A binder for this site on a YCII-related domain-containing protein from Pseudomonadota faces a mixed chemical problem. Nonpolar side chains from helices and a strand lie beside exposed loop backbone and several acidic residues, so covering one kind of surface means accommodating the others. The binder here is a nanobody (VHH). All structures and outcomes below come from a structure prediction model, and real binding may differ.

Target sequence: MKYFLCRFVPPGPDFLKTMTPEQKVLMKSHGEFLQALLEQGGVLAHGPVADPAGGWGMSLFEMADDESADDVRAIVAEDPMVKANIGARYEVLPMLQLRMRG

Starting nanobody: QVQLQESGGGLVQAGGSLRLSCTTSGFSLSNLNGSWFRQAPGEEREFVGAIRKKGGTTYYADSVKGRFTISRDNAKNTFYLQMNSLKTEDTAVYYCAAPIFPRKGLDDEAQYAYWGQGTQVTVSS

A model of the two together, with the target as the first chain:
């Protein structure tokens, strides 16, 4: 298996404080998107990260050995927040190793 | 959310052919793998065949090899199961699954949380 650390970056550093009703619906859909990937088992964990420069979302992907960062990029492009084309994006970083307690 | 609908089932004579469709929505088919399963009355659901998104590789249960072909049309968001040389033992409800992740192999039904109503195929002698 290969592992990828994904960072979901909101449209701006104040986005979470200033969401319109429509943007709150998109944010809910974004959460549902990651939750569905978690429930299928390909996302091992996800959650919001507090950062002084502005909060962002973490998600940890487990992929097959013949898959790449581009396969992860294609999947996260389906996120409703990304599809809305309002400045949200993902950073997809291949992990060199993942250690988990057993 | 990914939605699935199976269609194309019916009654067919042994030796005949039938094509099943699995139409998806809510996710681009290019990001999905496709799997087909079937269940006869009183039996466990069994794997029929699958197609991977990566490379389009197909593979089949031994009982259907050479008779069944899986294909996809990404523009129509549809997977197909072409069934030729049908036998009475092919009588079953047929189900599709369209997983994003092939983690445990596409033939492991335990990894799938969602099943549609399926489509009935009845092969008469």
């Amino acid at each position: 298996m290969k592992y990828f650390l994904c960072r979901f970056v909101p449209p701006g550093p104040d986005f979470l404080k200033t969401m319109t009703p429509e943007q709150k619906v998109l944010m809910k859909s974004h959460g549902e998107f990651l939750q569905a990937l978690l429930e299928q088992g390909g996302v091992l964990a996800h959650g919001p990260v507090a950062d002084p420069a502005g909060g962002w979302g973490m998600s940890l992907f487990e992929m097959a050995d013949d898959e790449s960062a581009d396969d992860v990029r294609a999947i996260v492009a389906e996120d409703p927040m990304v599809k809305a084309n309002i400045g949200a994006r993902y950073e997809v970083l291949p992990m060199l190793q993942l250690r988990m307690r057993g | 959310q990914v939605q699935l609908q199976e269609s194309g089932g019916g009654l067919v004579q042994a030796g005949g052919s039938l094509r099943l469709s699995c139409t998806t929505s809510g996710f681009s088919l290019s990001n999905l793998n496709g799997s087909w399963f079937r269940q006869a009355p009183g039996e466990e659901r069994e794997f029929v065949g699958a197609i991977r998104k990566k490379g389009g590789t197909t593979y089949y249960a031994d009982s259907v090899k050479g008779r069944f072909t899986i294909s996809r049309d990404n523009a129509k968001n549809t997977f197909y199961l072409q069934m030729n040389s049908l036998k009475t033992e092919d009588t079953a409800v047929y189900y599709c699954a369209a997983p994003i992740f092939p983690r445990k192999g596409l033939d492991d039904e335990a990894q799938y949380a969602y099943w549609g109503q399926g489509t009935q195929v009845t092969v008469s002698s």

Residues are numbered sequentially along each chain, not by an antibody scheme, and every edit is in the binder. In the starting model, which is the first working design, CDR1 residue F27 rests against target F33 and E78, while binder S28 and N31 hydrogen-bond to that glutamate. In CDR2, R52, K53 and K54 form salt bridges with target D66, E67 and D71, respectively. In CDR3, I100 lies against target Q40 and I75, F101 nestles among target L37, Q40, G42, F61 and M63, and R103 reaches target G41 and E62.

Trial 1 combines S28→Y, N31→Y, K54→E and P99→L, and is strongly disfavored by the calculation. The variant cannot be placed reliably, so its contacts are unknown. Bulky rings replace both small hydrogen-bonding partners of target E78, and a carboxylate replaces the lysine paired with target D71. Crowding and charge repulsion are plausible causes.

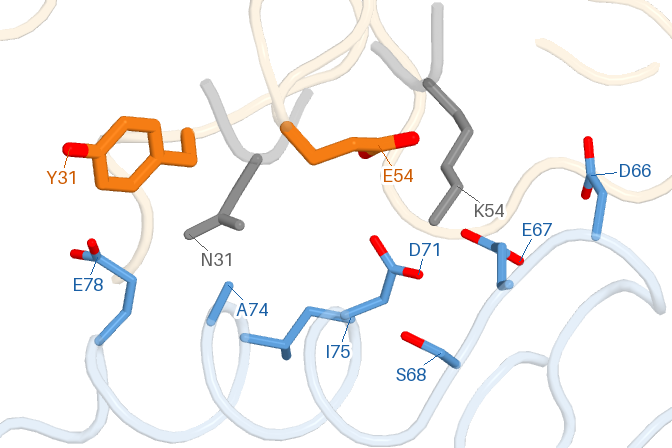
Binder edits N31→Y and K54→E, with old side chains in gray, new ones in orange and target residues, including D66, D71, A74 and E78, in blue. In every panel, a dashed line is a polar contact in that particular model; some don't hold up in repeat predictions, and the text doesn't count them.

Trial 2 makes F101→N and R103→N, and the predicted effect is strongly negative. No dependable pose emerges. Asparagine is probably too small and polar to replace a phenyl ring against target L37, F61 and M63, and it lacks the charge that arginine offers target E62.

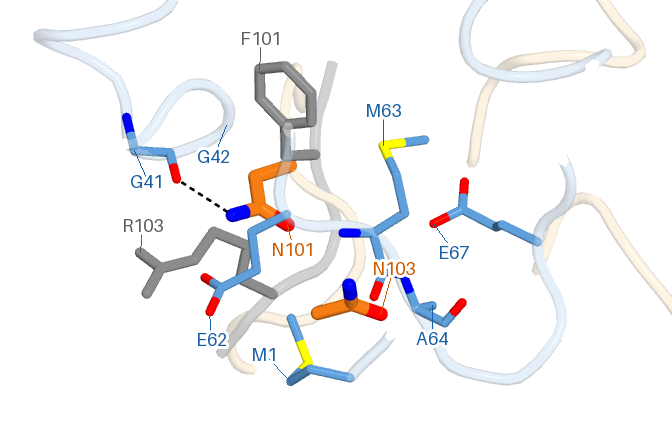
Binder edits F101→N and R103→N near target G41, G42, E62 and M63.

With I100→V and G105→P, trial 3 underperforms in silico. Valine still touches target Q40 and I75, but the backbone hydrogen bond to Q40 disappears, while binder Y114 gains contact with that glutamine. Position 105 has no stable contact in either form, though a rigid proline could reshape the loop. The two effects cannot be separated here.

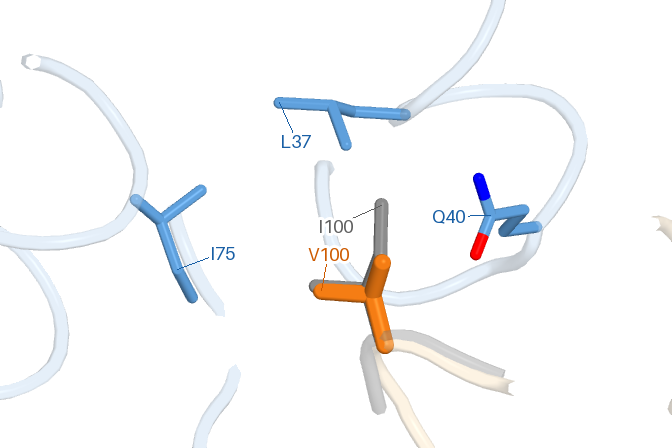
Binder edit I100→V beside target L37, Q40 and I75.

Trial 4 introduces P99→R, I100→L, F101→W and R103→Y, and the modelled interface deteriorates sharply. Tryptophan keeps contact with target L37, F61 and M63 and hydrogen-bonds to the backbone of G42 and E62. However, binder L100 only grazes the target, Y103 leans on target A64 instead of pairing with E62, and binder S28 loses a hydrogen bond to target E78. The larger ring may be accommodated at its neighbors' expense, although any of the edits could contribute.

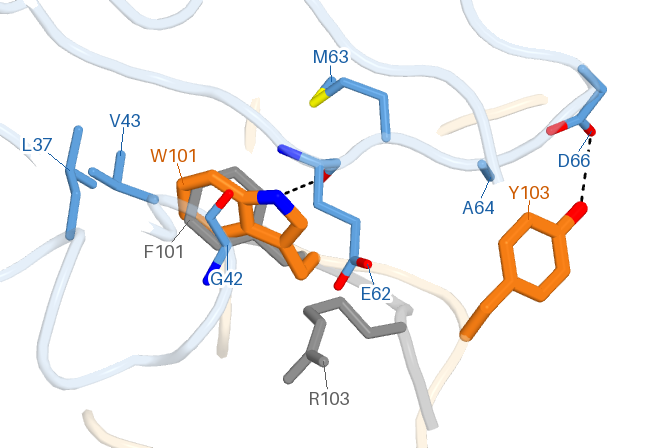
Binder edits F101→W and R103→Y with target L37, G42, E62, M63 and A64.

Trial 5 brings K53→R, P99→A, I100→V and E109→P, and the modelled interface improves. Binder R53 preserves the salt bridge to target E67, and V100 meets target L37 and I75 with its backbone bond to Q40 intact. Binder A99 still only brushes the target, and P109 makes no lasting contact. Elsewhere, binder F101 adds a backbone hydrogen bond to target Q40 and contact with I75, binder A113 meets the same glutamine, and binder R103 loses its salt bridge. CDR3 may simply sit better. All four edits enter the working design.

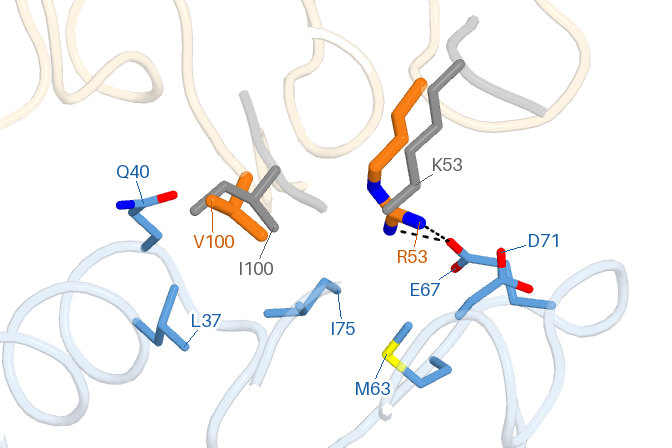
Binder edits I100→V and K53→R with target L37, Q40, E67 and I75.

In trial 6, V100→I and Q111→A leave the prediction essentially unchanged. Isoleucine keeps valine's contacts and adds packing against target Q40, while position 111 has no steady partner before or after. Either β-branched residue seems acceptable at 100, which casts suspicion on the proline in trial 3. The working design keeps V100 and Q111.

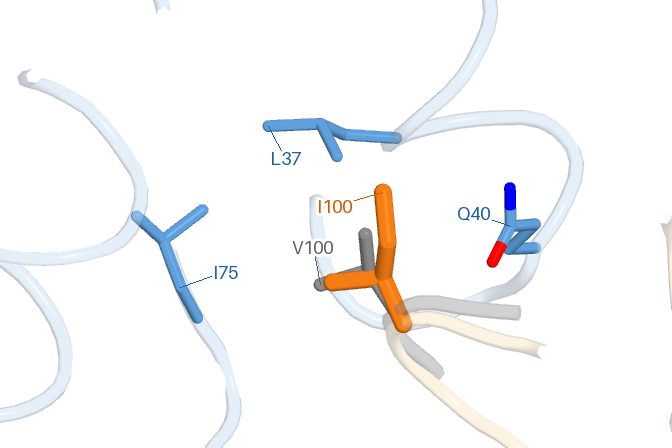
Binder edit V100→I against target L37, Q40 and I75.

Trial 7 tests F27→Y, R53→K, F101→Y and Y114→Q, and the modelled interaction gets much weaker. The binding geometry becomes uncertain. Hydroxyls are added to two rings that had nonpolar neighbors, and the tyrosine hydrogen-bonded to target Q40 is replaced. Since lysine at binder position 53 pairs with target E67 in the starting model, the aromatic edits are likelier causes.

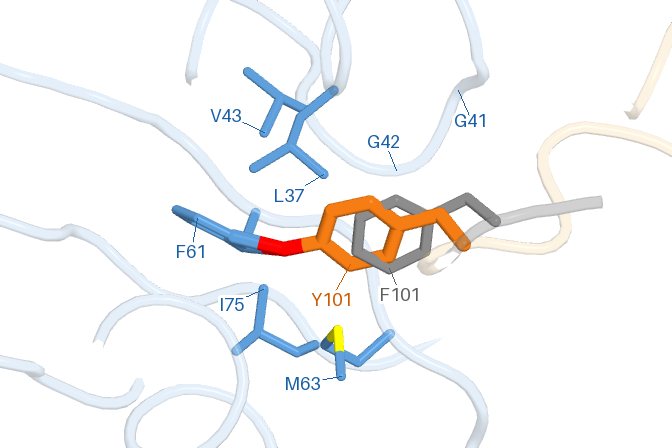
Binder edit F101→Y among target L37, G42, F61, M63 and I75.

The calculation disfavors trial 8, R53→N with F101→L. Asparagine gives up the salt bridge to target E67, although binder R52 and R103 take up that partner. Leucine still reaches target F61, M63 and I75 but no longer L37, and binder S28 loses a hydrogen bond to target E78. A smaller hydrophobic side chain may cover this patch less completely.

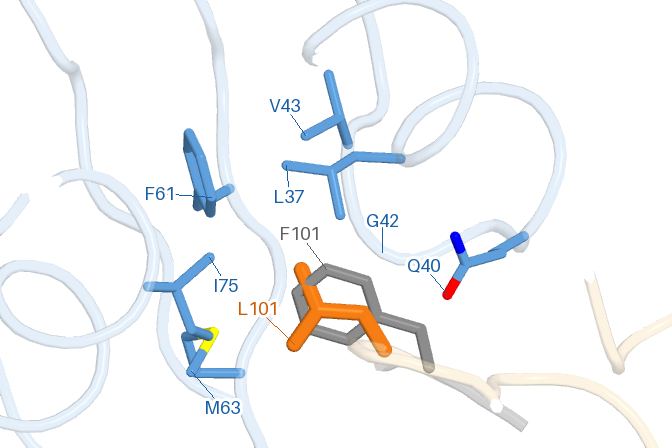
Binder edit F101→L among target L37, Q40, F61, M63 and I75.

Trial 9, made of S28→I, R52→S, K54→S and F101→Y, underperforms severely in silico. The model gives no trustworthy arrangement to inspect. Chemically, the edits remove a hydroxyl that bonds to target E78 and the charges paired with target D66 and D71, while making the central ring more polar. These changes may compound one another.

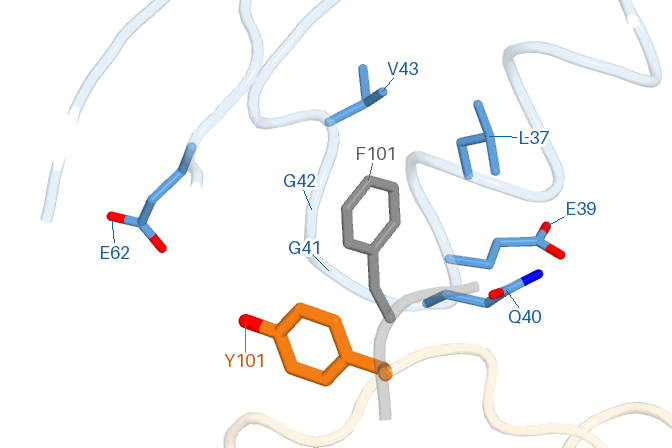
Binder edit F101→Y, with the variant laid onto the earlier design's pose, near target L37, Q40, G42 and E62.

For trial 10, R52→K, R53→K, K54→G and F101→S together have a large negative predicted effect. Both new lysines retain their salt bridges, but glycine abandons target D71. Serine merely skims the region around target G42 and M63, and binder V100 loses its backbone bond to target Q40. The surviving ion pairs apparently cannot make up for these losses.

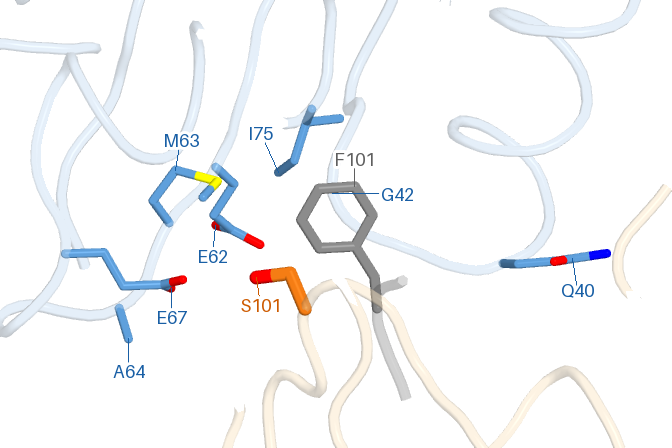
Binder edit F101→S near target Q40, G42, E62, M63 and I75.

Trial 11 pairs R53→Y with F101→R, and the modelled interface deteriorates greatly. Tyrosine hydrogen-bonds to target E67 in place of the old salt bridge. Binder R101 pairs with the same glutamate and still touches target I75, but leaves L37, F61 and M63. A new ion pair seems a poor exchange for that nonpolar packing.

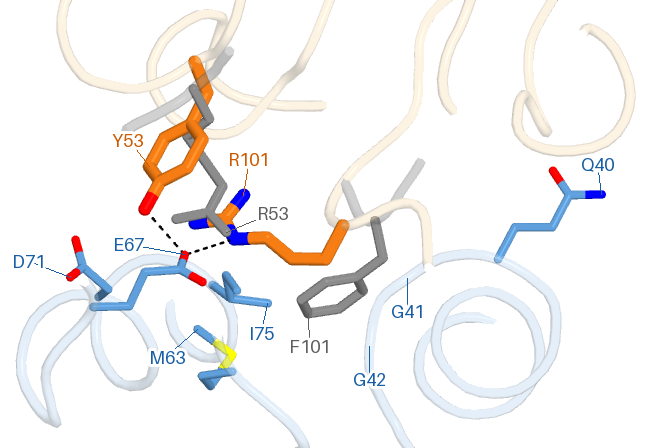
Binder edits F101→R and R53→Y with target G42, M63, E67 and I75.

In trial 12, F27→N and V100→H make the modelled interaction weaker. Histidine reproduces valine's contacts, whereas asparagine keeps target E78 but loses F33, and binder S28 drops a hydrogen bond to the glutamate. The visible losses point toward CDR1 and its aromatic contact, though a polar imidazole beside target L37 and I75 may also carry a cost.

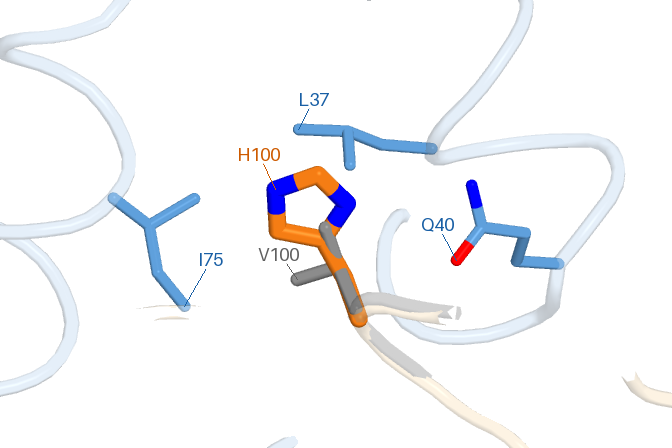
Binder edit V100→H beside target L37, Q40 and I75.

Trial 13 applies S28→T and F101→Y and is disfavored by the calculation. Threonine preserves serine's hydrogen bonding to target E78. Tyrosine shifts toward target G41 and E62, bonding to the latter's backbone and leaving L37, F61 and I75. Its hydroxyl probably needs a polar partner and draws the ring off the hydrophobic patch.

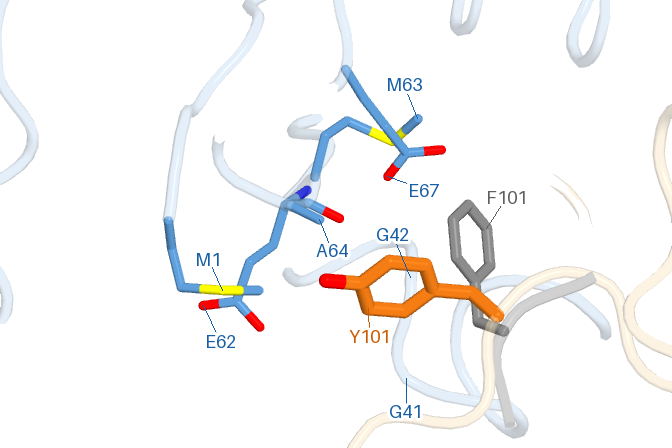
Binder edit F101→Y near target G41, G42, E62 and M63.

Trial 14 joins F27→H to F101→Y, and the variant underperforms by a wide margin in silico. Its pose is too uncertain to assign contacts. Both phenylalanines become more polar, plausibly disturbing the packing at target F33 and around target F61 at once.

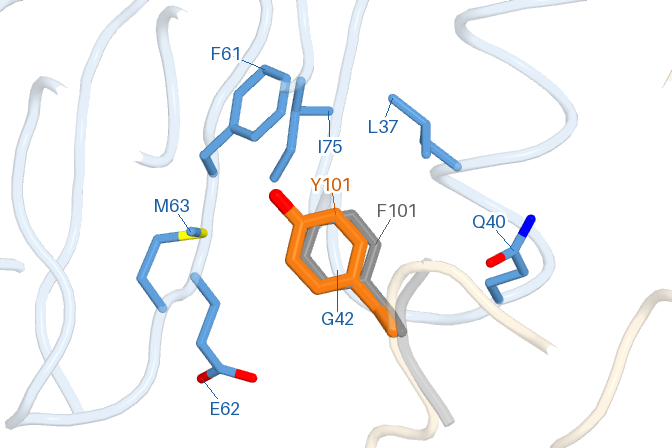
Binder edit F101→Y with target L37, Q40, F61, M63 and I75.

Trial 15 makes L29→V and G34→L, and the predicted effect is positive. Neither CDR1 position has a stable target contact before or after, and binder N31 loses its packing against target I75, so the contacts do not explain the gain. Altered packing within the nanobody is one possibility. Both edits join the working design.

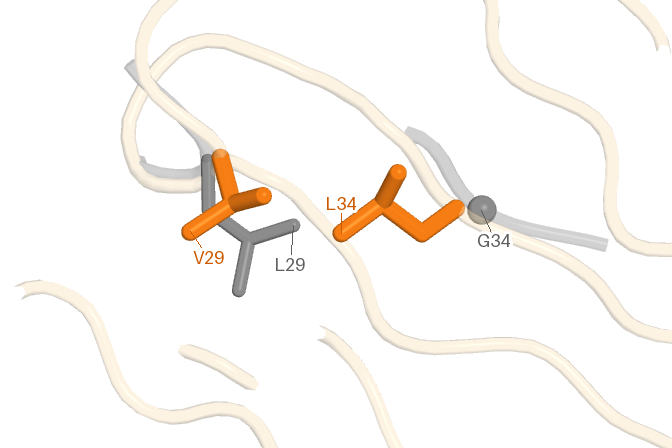
Binder edits L29→V and G34→L, with no target residue close enough to be drawn.

With P102→V and L106→Y, trial 16 outperforms the working design in silico. Neither the old nor the new residues engage the target steadily, so again the contacts offer no explanation. Replacing the proline next to binder F101 might let CDR3 settle more comfortably, but neither edit is tested alone. Both are kept.

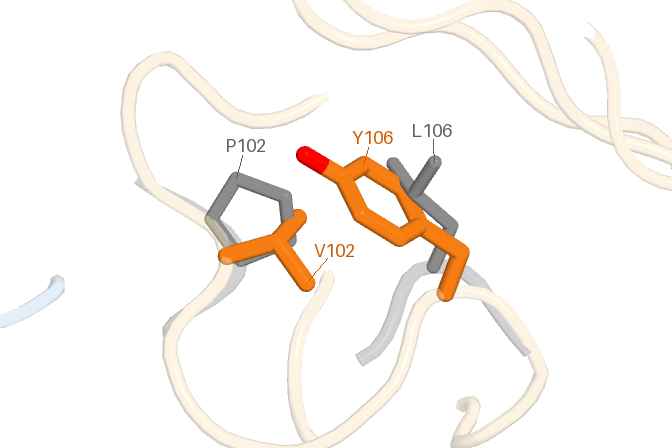
Binder edits P102→V and L106→Y, with no target residue near enough to appear.

The best design overall carries L29→V, G34→L, K53→R, P99→A, I100→V, P102→V, L106→Y and E109→P. It far outperforms the starting nanobody in silico, and its interface is predicted with confidence.

Final nanobody: QVQLQESGGGLVQAGGSLRLSCTTSGFSVSNLNLSWFRQAPGEEREFVGAIRRKGGTTYYADSVKGRFTISRDNAKNTFYLQMNSLKTEDTAVYYCAAAVFVRKGYDDPAQYAYWGQGTQVTVSS

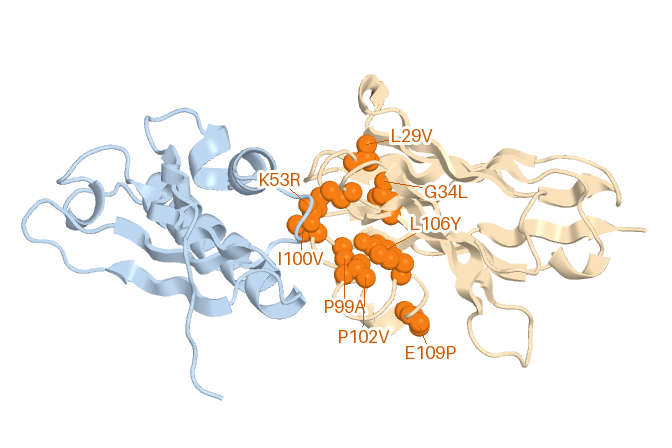
The whole final complex, with the target in pale blue, the binder in pale orange and side chains that differ from the start as orange spheres.

Against this target, the predictions favor a hydrophobic center with polar partners around it. Binder position 101 is best served by phenylalanine, spanning target L37, F61, M63 and I75, with valine or isoleucine beside it at 100. In the final model, both backbones hydrogen-bond to target Q40, as does binder Y114. Positive side chains at binder 52, 53, 54 and 103 complement target D66, E67, D71 and E62. In CDR1, the favored arrangement is a phenyl ring at 27 against target F33, with small polar residues at binder 28 and 31 engaging target E78.

The predictions argue against smaller, larger or more polar replacements for binder F101, against removing or reversing the CDR2 charges, and against polar substitutes for binder F27, although each of these is seen only alongside other edits. They favor keeping the chemistry of the contact residues while varying nearby loop positions that have little direct contact with the target.